# Substitution series in an antibody Fv modelled against an LTXXQ motif family protein

Target, an LTXXQ motif family protein from Flavobacteriaceae (possibly a single domain): MKKIFFSTLFLFAISNVTFAQEKKEADAKTLAKAELNELVAEITLDNSLENGLYMLLVYKHDALAKATSDNERNAVYETMKSKLDGSLTPEQLKKLKSNKKLYENLIK

Starting Fv: VH: QVQLVQSGAEVKKPGASVKVSCKAFGYTLTDYDIHWVRQAPGQGLEWVGWIDPIFLLTNYAQKFQGRVTMTRDTSISTAYMELSRLRSDDTAVYYCARDDSSIGGLDIWGQGTMVTVSS VL: DIQMTQSPSSVSASVGDRVTIACRASESIEDKLNWYQQRPGKAPQLLIYAASNLHSGVPSRFSGSGSGTDFTLTINSLQPEDFATYYCQQAERGPFTFGGGTKLEIK

This is the structural model for those sequences.
């Protein structure tokens, strides 16, 4: 009796997780694209950097949607800060940081 | 077991290009950023740049902007640094090093690749 | 760029001595400072990360301290294998600059 319940519950959980994950991935891409559009309105990016930062922003939203603790969320924020700051020239970063709201929204 | 193995020494003339490879063993290349650091004979360490091998994000020290390109090929677990328009003061040992983001330090270094630029 | 100033540029010492090496950043880097050891003809090796944490396998005679702009590497009771060049590096933001190095020589 308990074994039958485990099998049924497992199959149901797999189906629901797959649908929810597909929706979260679509939401992550939509959010990342909006943030990228704001970023390219502020600073000039070449195609390679633009694509890399888009993928990084998708990673952020996907990782935050999956995070279950403050430690996990803080690790994502540190990754975003490190990668974003590390990929920009000093001139690009100075210009981005002059728009504090945009900069904070890109990281968090 | 974990190591970075670099391509062999190169001798180049001014104006040429060099491409140094850095092959990762014992770990997944895309799990860590790769930095490139050079050292001219008898001199200190100079940071050249880094690459994030997942997102293909790069950043280069200002003096190398426009002359250096960092790439990777995940199918052979290899990172690359290409330096163009070589001049005699580019003569150095070039190291690749792995960035462990959990500690924020370069924990594994390649053995170095000597690049000599002479006329 | 964040400039890293290392002092002294060289020091002569004997086995058993205590040596300190200073590193100063041109602006605050919090605790984001690494120390590397480089023996002649070898690649650098990580000794200390985040100002004060010993990397795996590093002997306890090595210690690091400091935060903000002023940092120190201390080697207690020097051993023959400690005669090398030491570099600090800031890890706050790119370019991730190194100090000029401190060569530790046998007296």

The starting Fv sits on a largely helical site, which it engages mainly through CDR-H2. Heavy F55 lies against target M55, L56 and Y59, and heavy L57 against target G52, L53 and S87. Heavy D33 and D52 form salt bridges with target K83. Heavy W50 covers target G86, while heavy N59 hydrogen-bonds to the backbone of target G86 and L88. Numbering runs sequentially along each chain rather than following an antibody scheme.

All structures and rankings here come from prediction, and none reflects a measurement. Each mutant is built from, and compared with, the best design so far, called the incumbent.

## Light G94I

The modelled interface improves with light G94I, and this mutant becomes the incumbent. Glycine at this CDR-L3 position has no stable contact with the target, whereas isoleucine rests against target G86. A glycine leaves the target helix exposed, so a branched hydrocarbon side chain can plausibly cover it. The pose also shifts, however, and the gain may not be purely local.

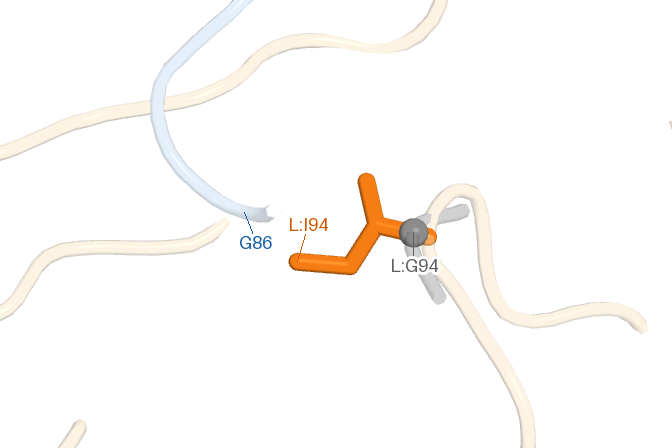
Light G94I beside target G86, with the old side chain in gray, the new one in orange and the target in blue. In every panel, a dashed line is a polar contact in that particular model; a bond that most other predictions lack is treated as absent in the text.

## Heavy F55L

Heavy F55L ranks far worse and is discarded. The phenylalanine in CDR-H2 lies against target M55, L56 and Y59, but with leucine the Fv cannot be placed reliably. Since leucine is also hydrophobic, this patch seems to need the reach or flat face of an aromatic ring.

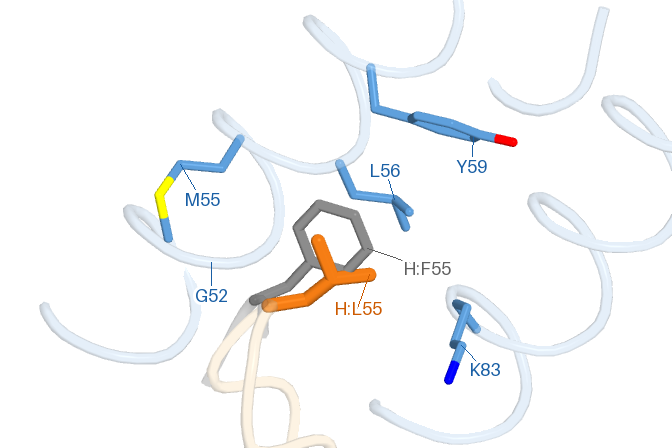
Heavy F55L superimposed on the incumbent's pose, with target G52, M55, L56, Y59 and K83.

## Heavy L57Q

With heavy L57Q, the modelled interface deteriorates sharply, so leucine stays. This CDR-H2 residue fits against target G52, L53 and S87, and the glutamine mutant yields no dependable pose. A polar amide is probably costly to bury against this mostly nonpolar surface.

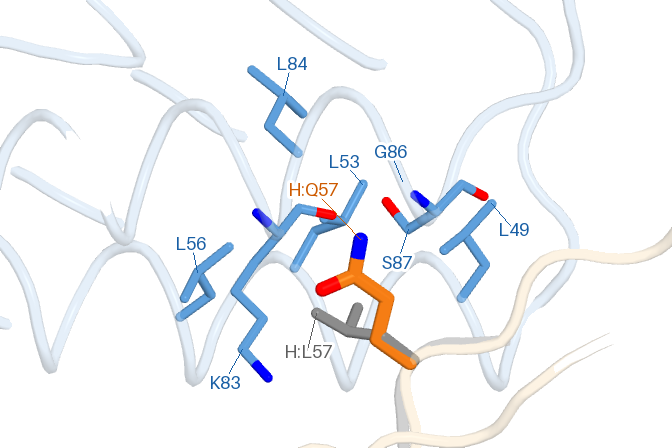
Heavy L57Q overlaid on the incumbent's pose, among target residues including L49, L53, L56 and S87.

## Heavy D33W + F55Q

The heavy D33W + F55Q mutant ranks far below the incumbent and is dropped. Beforehand, heavy D33 in CDR-H1 pairs with target K83, and heavy F55 covers target M55, L56 and Y59. Afterwards, the complex is too uncertain for contacts to be assigned. Losing either the charge pair or the ring could be responsible, and their effects cannot be separated.

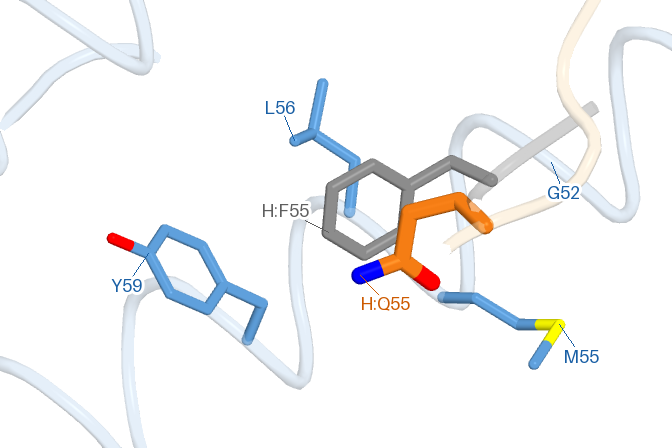
The heavy F55Q substitution with target G52, M55, L56 and Y59.

## Heavy T58K

Heavy T58K ranks better and is carried forward alongside light G94I. Threonine at this CDR-H2 position only grazes target S87, and lysine is similarly marginal against target G86 and S87. The lysine forms no salt bridge with the target, and these slight contacts do not explain the improvement.

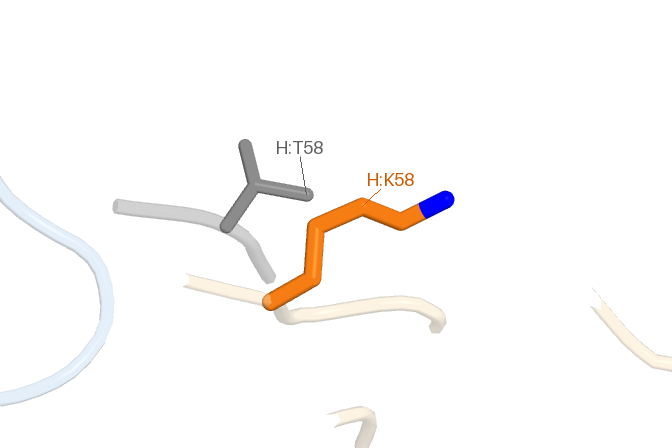
Heavy T58K, with no target residue near enough to be drawn.

## Heavy D52G

The modelled interface deteriorates greatly with heavy D52G, and the incumbent stands. The CDR-H2 aspartate both lies against target K83 and forms a salt bridge with it, while the glycine mutant has no trustworthy placement. Removing the carboxylate probably leaves the lysine less well compensated, and glycine may also loosen the loop that carries heavy F55 and L57.

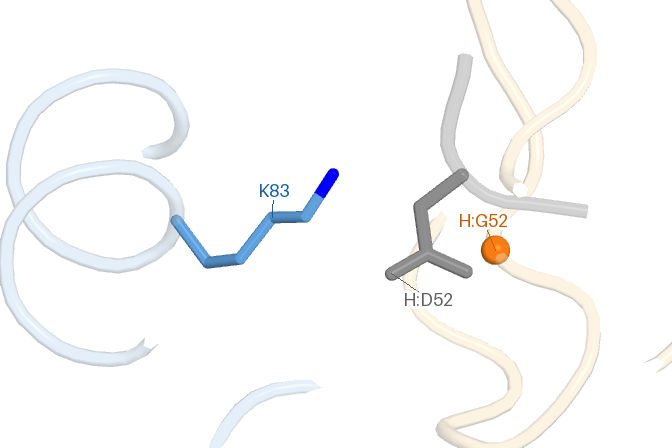
Heavy D52G next to target K83.

## Heavy F55W

Heavy F55W ranks worse, so phenylalanine is retained. In the incumbent, the ring contacts target M55, L56, Y59 and K83. Tryptophan keeps all of these and also reaches target T79, so a wider footprint does not guarantee a better rank. Together with the larger loss for leucine, this suggests that the site favors an aromatic ring but accommodates the bulkier indole less comfortably.

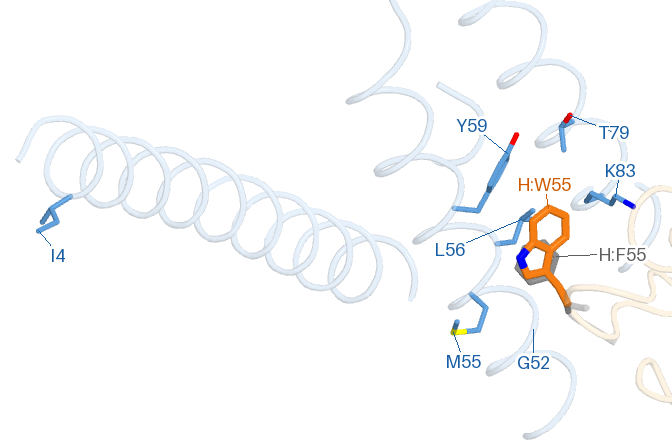
Heavy F55W among target residues including M55, L56, Y59, T79 and K83.

## Heavy W50R + F55W

Combining heavy W50R + F55W gives a mutant that ranks far worse and is not kept. In the incumbent, heavy W50 in CDR-H2 covers target G86, and heavy F55 meets target M55, L56, Y59 and K83. The mutant settles into no reliable pose. Because heavy F55W alone is less damaging, the arginine appears to add to the loss, perhaps by replacing a broad ring with a positive charge near target K83.

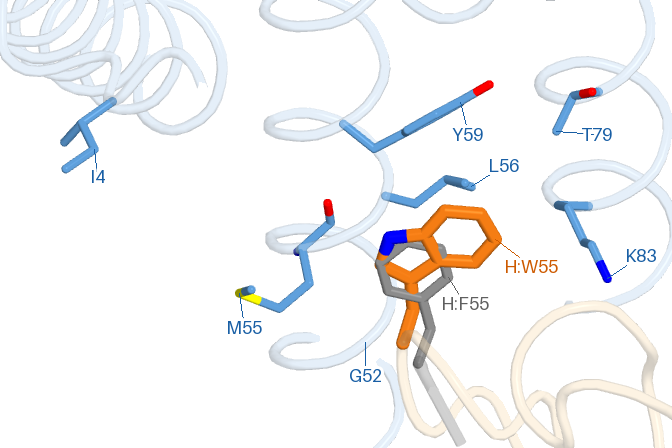
Heavy F55W in the double mutant, with target residues including M55, L56, Y59 and K83.

## Heavy K58L

Heavy K58L leaves the ranking essentially unchanged, and lysine remains. Lysine brushes target G86 and S87, and leucine brushes only S87. As an uncharged residue does about as well, the earlier gain at this position is unlikely to come from charge. It may instead reflect the removal of the β-branched threonine.

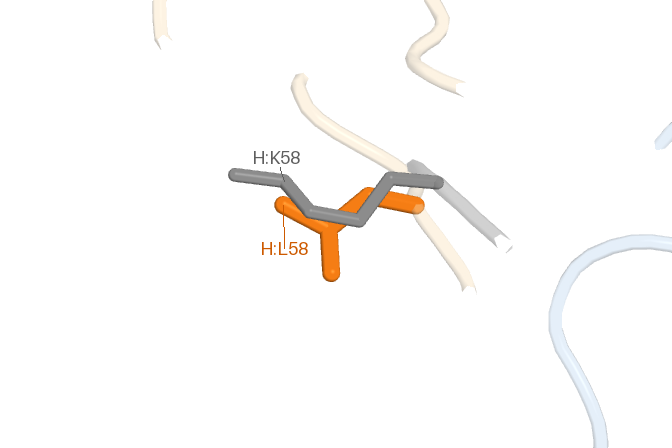
Heavy K58L, with no target residue within drawing range.

## Heavy I54T + N59H

With heavy I54T + N59H, the modelled interface deteriorates, and neither CDR-H2 substitution is adopted. Heavy position 54 only skims target M55, whether it holds isoleucine or threonine. Heavy N59 hydrogen-bonds to the backbone of target G86 and L88, whereas histidine keeps the bond and packing at G86 but loses the bond to L88. That loss is a plausible cause, although neither substitution is tested alone.

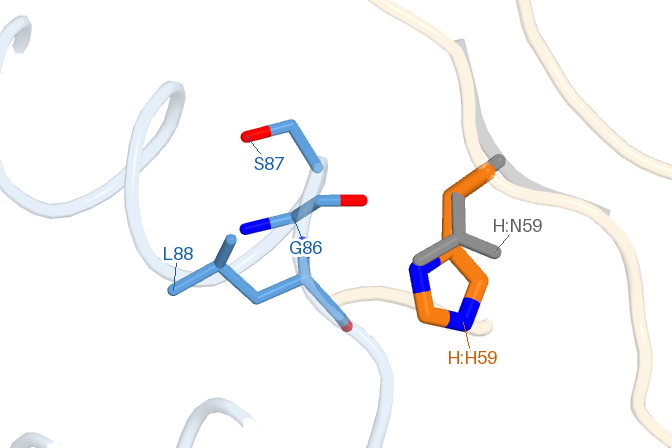
The heavy N59H substitution beside target G86, S87 and L88.

## Heavy I54R + G104R

The heavy I54R + G104R mutant ranks far better and becomes the incumbent. Heavy I54 grazes target M55, and its arginine replacement grazes M55 and Y59. In CDR-H3, heavy G104 has no persistent contact, while arginine lightly touches target E78 and S82. Such marginal contacts do not account for so large a gain. Longer-range attraction to target E78 may contribute, but neither arginine forms a modelled salt bridge with the target, and the credit belongs to the pair.

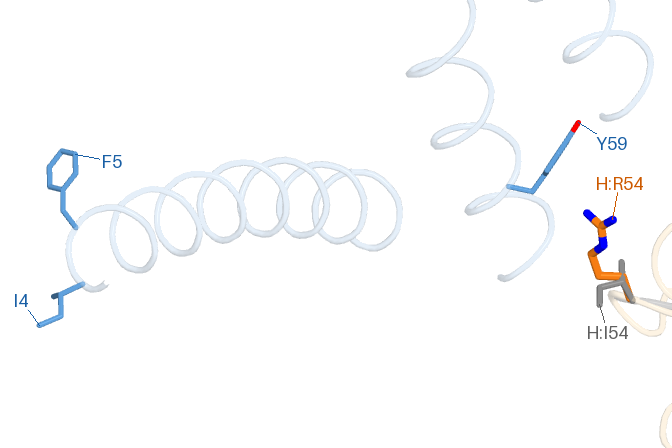
The heavy I54R substitution with target I4, F5 and Y59.

## Heavy N59Q + light K32H

Heavy N59Q + light K32H ranks about level with the incumbent, which is retained. Glutamine exchanges the asparagine's backbone hydrogen bonds at target G86 and L88 for a backbone bond and packing at target S87. In CDR-L1, light K32 forms a salt bridge with target E78, whereas histidine merely brushes target K81.

Elsewhere, heavy W50 loses target K83 and gains S87, while heavy S101 comes against target T79 and makes a backbone hydrogen bond with target S82. The gains may roughly offset the losses.

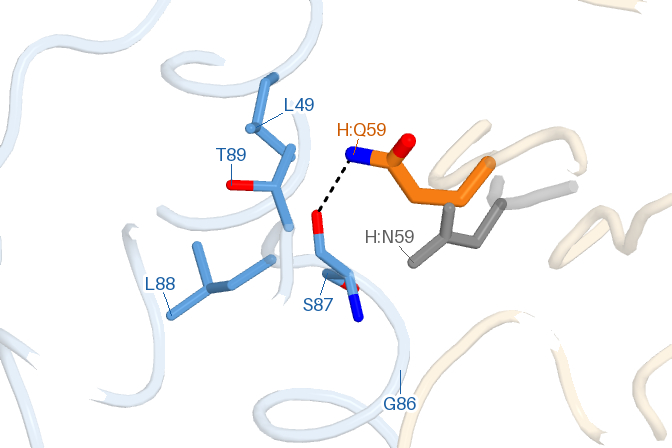
The heavy N59Q substitution with target L49, G86, S87, L88 and T89.

## Heavy L57Y + R104S

The modelled interface deteriorates severely with heavy L57Y + R104S, and the mutant is set aside. In the incumbent, heavy L57 nestles against target G52, L53 and L56, and heavy R104 skims target E78 and S82. The mutant cannot be positioned with confidence. Tyrosine may be too large for the leucine's space, but the simultaneous loss of arginine prevents a firm assignment.

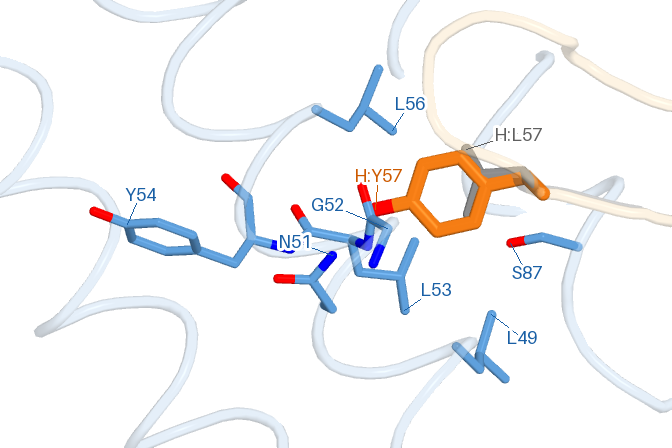
Heavy L57Y superimposed on the incumbent's pose, with target residues including G52, L53, L56 and S87.

## Heavy L57M

Heavy L57M ranks far worse, leaving leucine in place. Methionine preserves the contacts with target G52, L53 and L56 and adds K83 and S87, while heavy W50 also gains target S87. The contacts alone therefore do not explain the drop. Leucine's compact, branched shape may matter, since both methionine and glutamine are longer, more flexible and poorly tolerated.

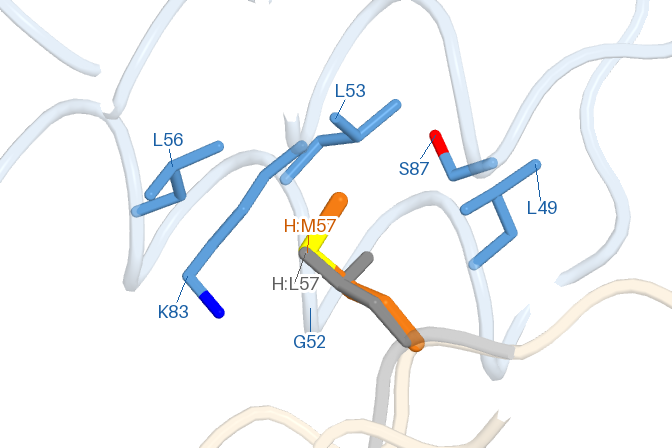
Heavy L57M with target L49, G52, L53, L56, K83 and S87.

## Heavy N59P

With heavy N59P, the design ranks worse, and asparagine is kept. Proline cannot donate hydrogen bonds, and it rests against target S87 without the bonds to the G86 and L88 backbone. The pose shifts, bringing heavy F55 onto target K83 and light I94 onto target L88 and T89. Meanwhile, heavy L57 leaves target L56, and light K32 loses its salt bridge with target E78. The new packing apparently fails to repay these losses.

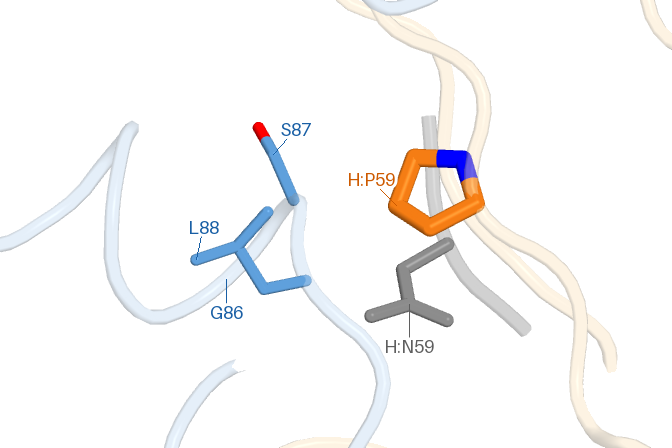
Heavy N59P beside target G86, S87 and L88.

## Heavy N59T + R104S

Heavy N59T + R104S ranks far worse and does not replace the incumbent. Threonine keeps the asparagine's backbone hydrogen bond to target G86 but not that to L88. Serine has no stable contact where arginine grazed target E78 and S82, and heavy L57 loses target L56. Both mutants containing heavy R104S fare very poorly, which is consistent with a role for the arginine, but each also alters another interface residue.

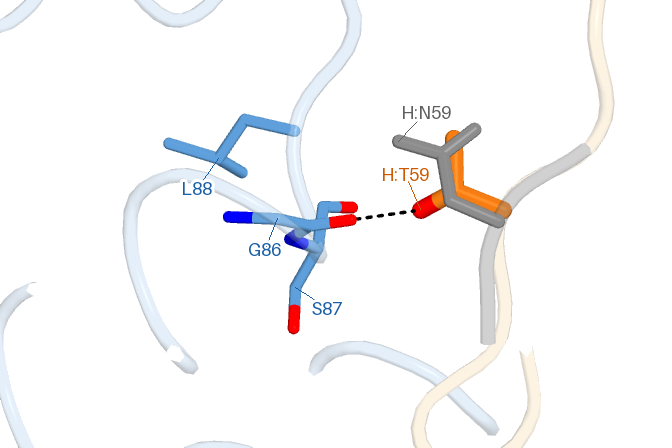
The heavy N59T substitution with target G86, S87 and L88.

## The resulting design and what the target favors

The best design in the series carries light G94I and heavy I54R + T58K + G104R. It ranks far better than the start, and its interface is predicted with confidence.

Final Fv: VH: QVQLVQSGAEVKKPGASVKVSCKAFGYTLTDYDIHWVRQAPGQGLEWVGWIDPRFLLKNYAQKFQGRVTMTRDTSISTAYMELSRLRSDDTAVYYCARDDSSIRGLDIWGQGTMVTVSS VL: DIQMTQSPSSVSASVGDRVTIACRASESIEDKLNWYQQRPGKAPQLLIYAASNLHSGVPSRFSGSGSGTDFTLTINSLQPEDFATYYCQQAERIPFTFGGGTKLEIK

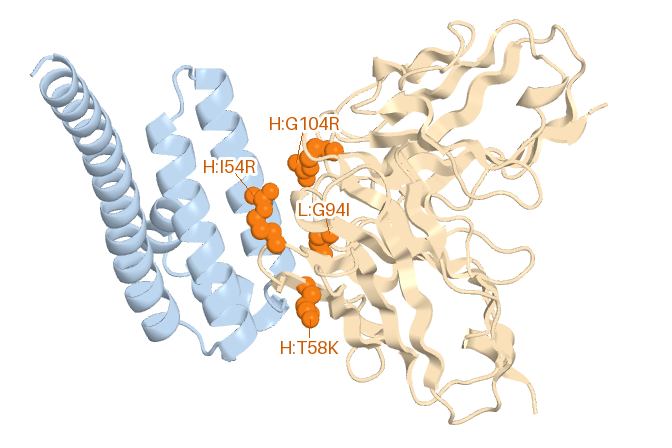
The whole final complex, with the target in pale blue, the Fv in pale orange and the side chains that differ from the start as orange spheres.

The predictions favor a closely fitted hydrophobic core in CDR-H2. Of the residues tried, phenylalanine best suits heavy position 55, against target M55, L56 and Y59, and leucine best suits heavy position 57, against target G52, L53 and L56. Beside this core, acidic heavy D33 and D52 pair with target K83, although only D52 is tested alone, and basic light K32 pairs with target E78.

Around target G86, the models favor nonpolar cover from heavy W50 and light I94, together with an amide at heavy position 59 that can bond to the target backbone. Asparagine serves there, and glutamine ranks similarly when accompanied by light K32H. At the rim, arginines at heavy positions 54 and 104 are favored as a pair, and lysine or leucine at heavy position 58, for reasons the contacts leave open.

The predictions disfavor making the core residues polar, changing their size or shape, removing the acidic partners of target K83, placing arginine at heavy position 50 and giving up backbone hydrogen bonds at heavy position 59. Added contacts alone are a poor guide, since tryptophan and methionine in the core each touch more of the target and still rank worse.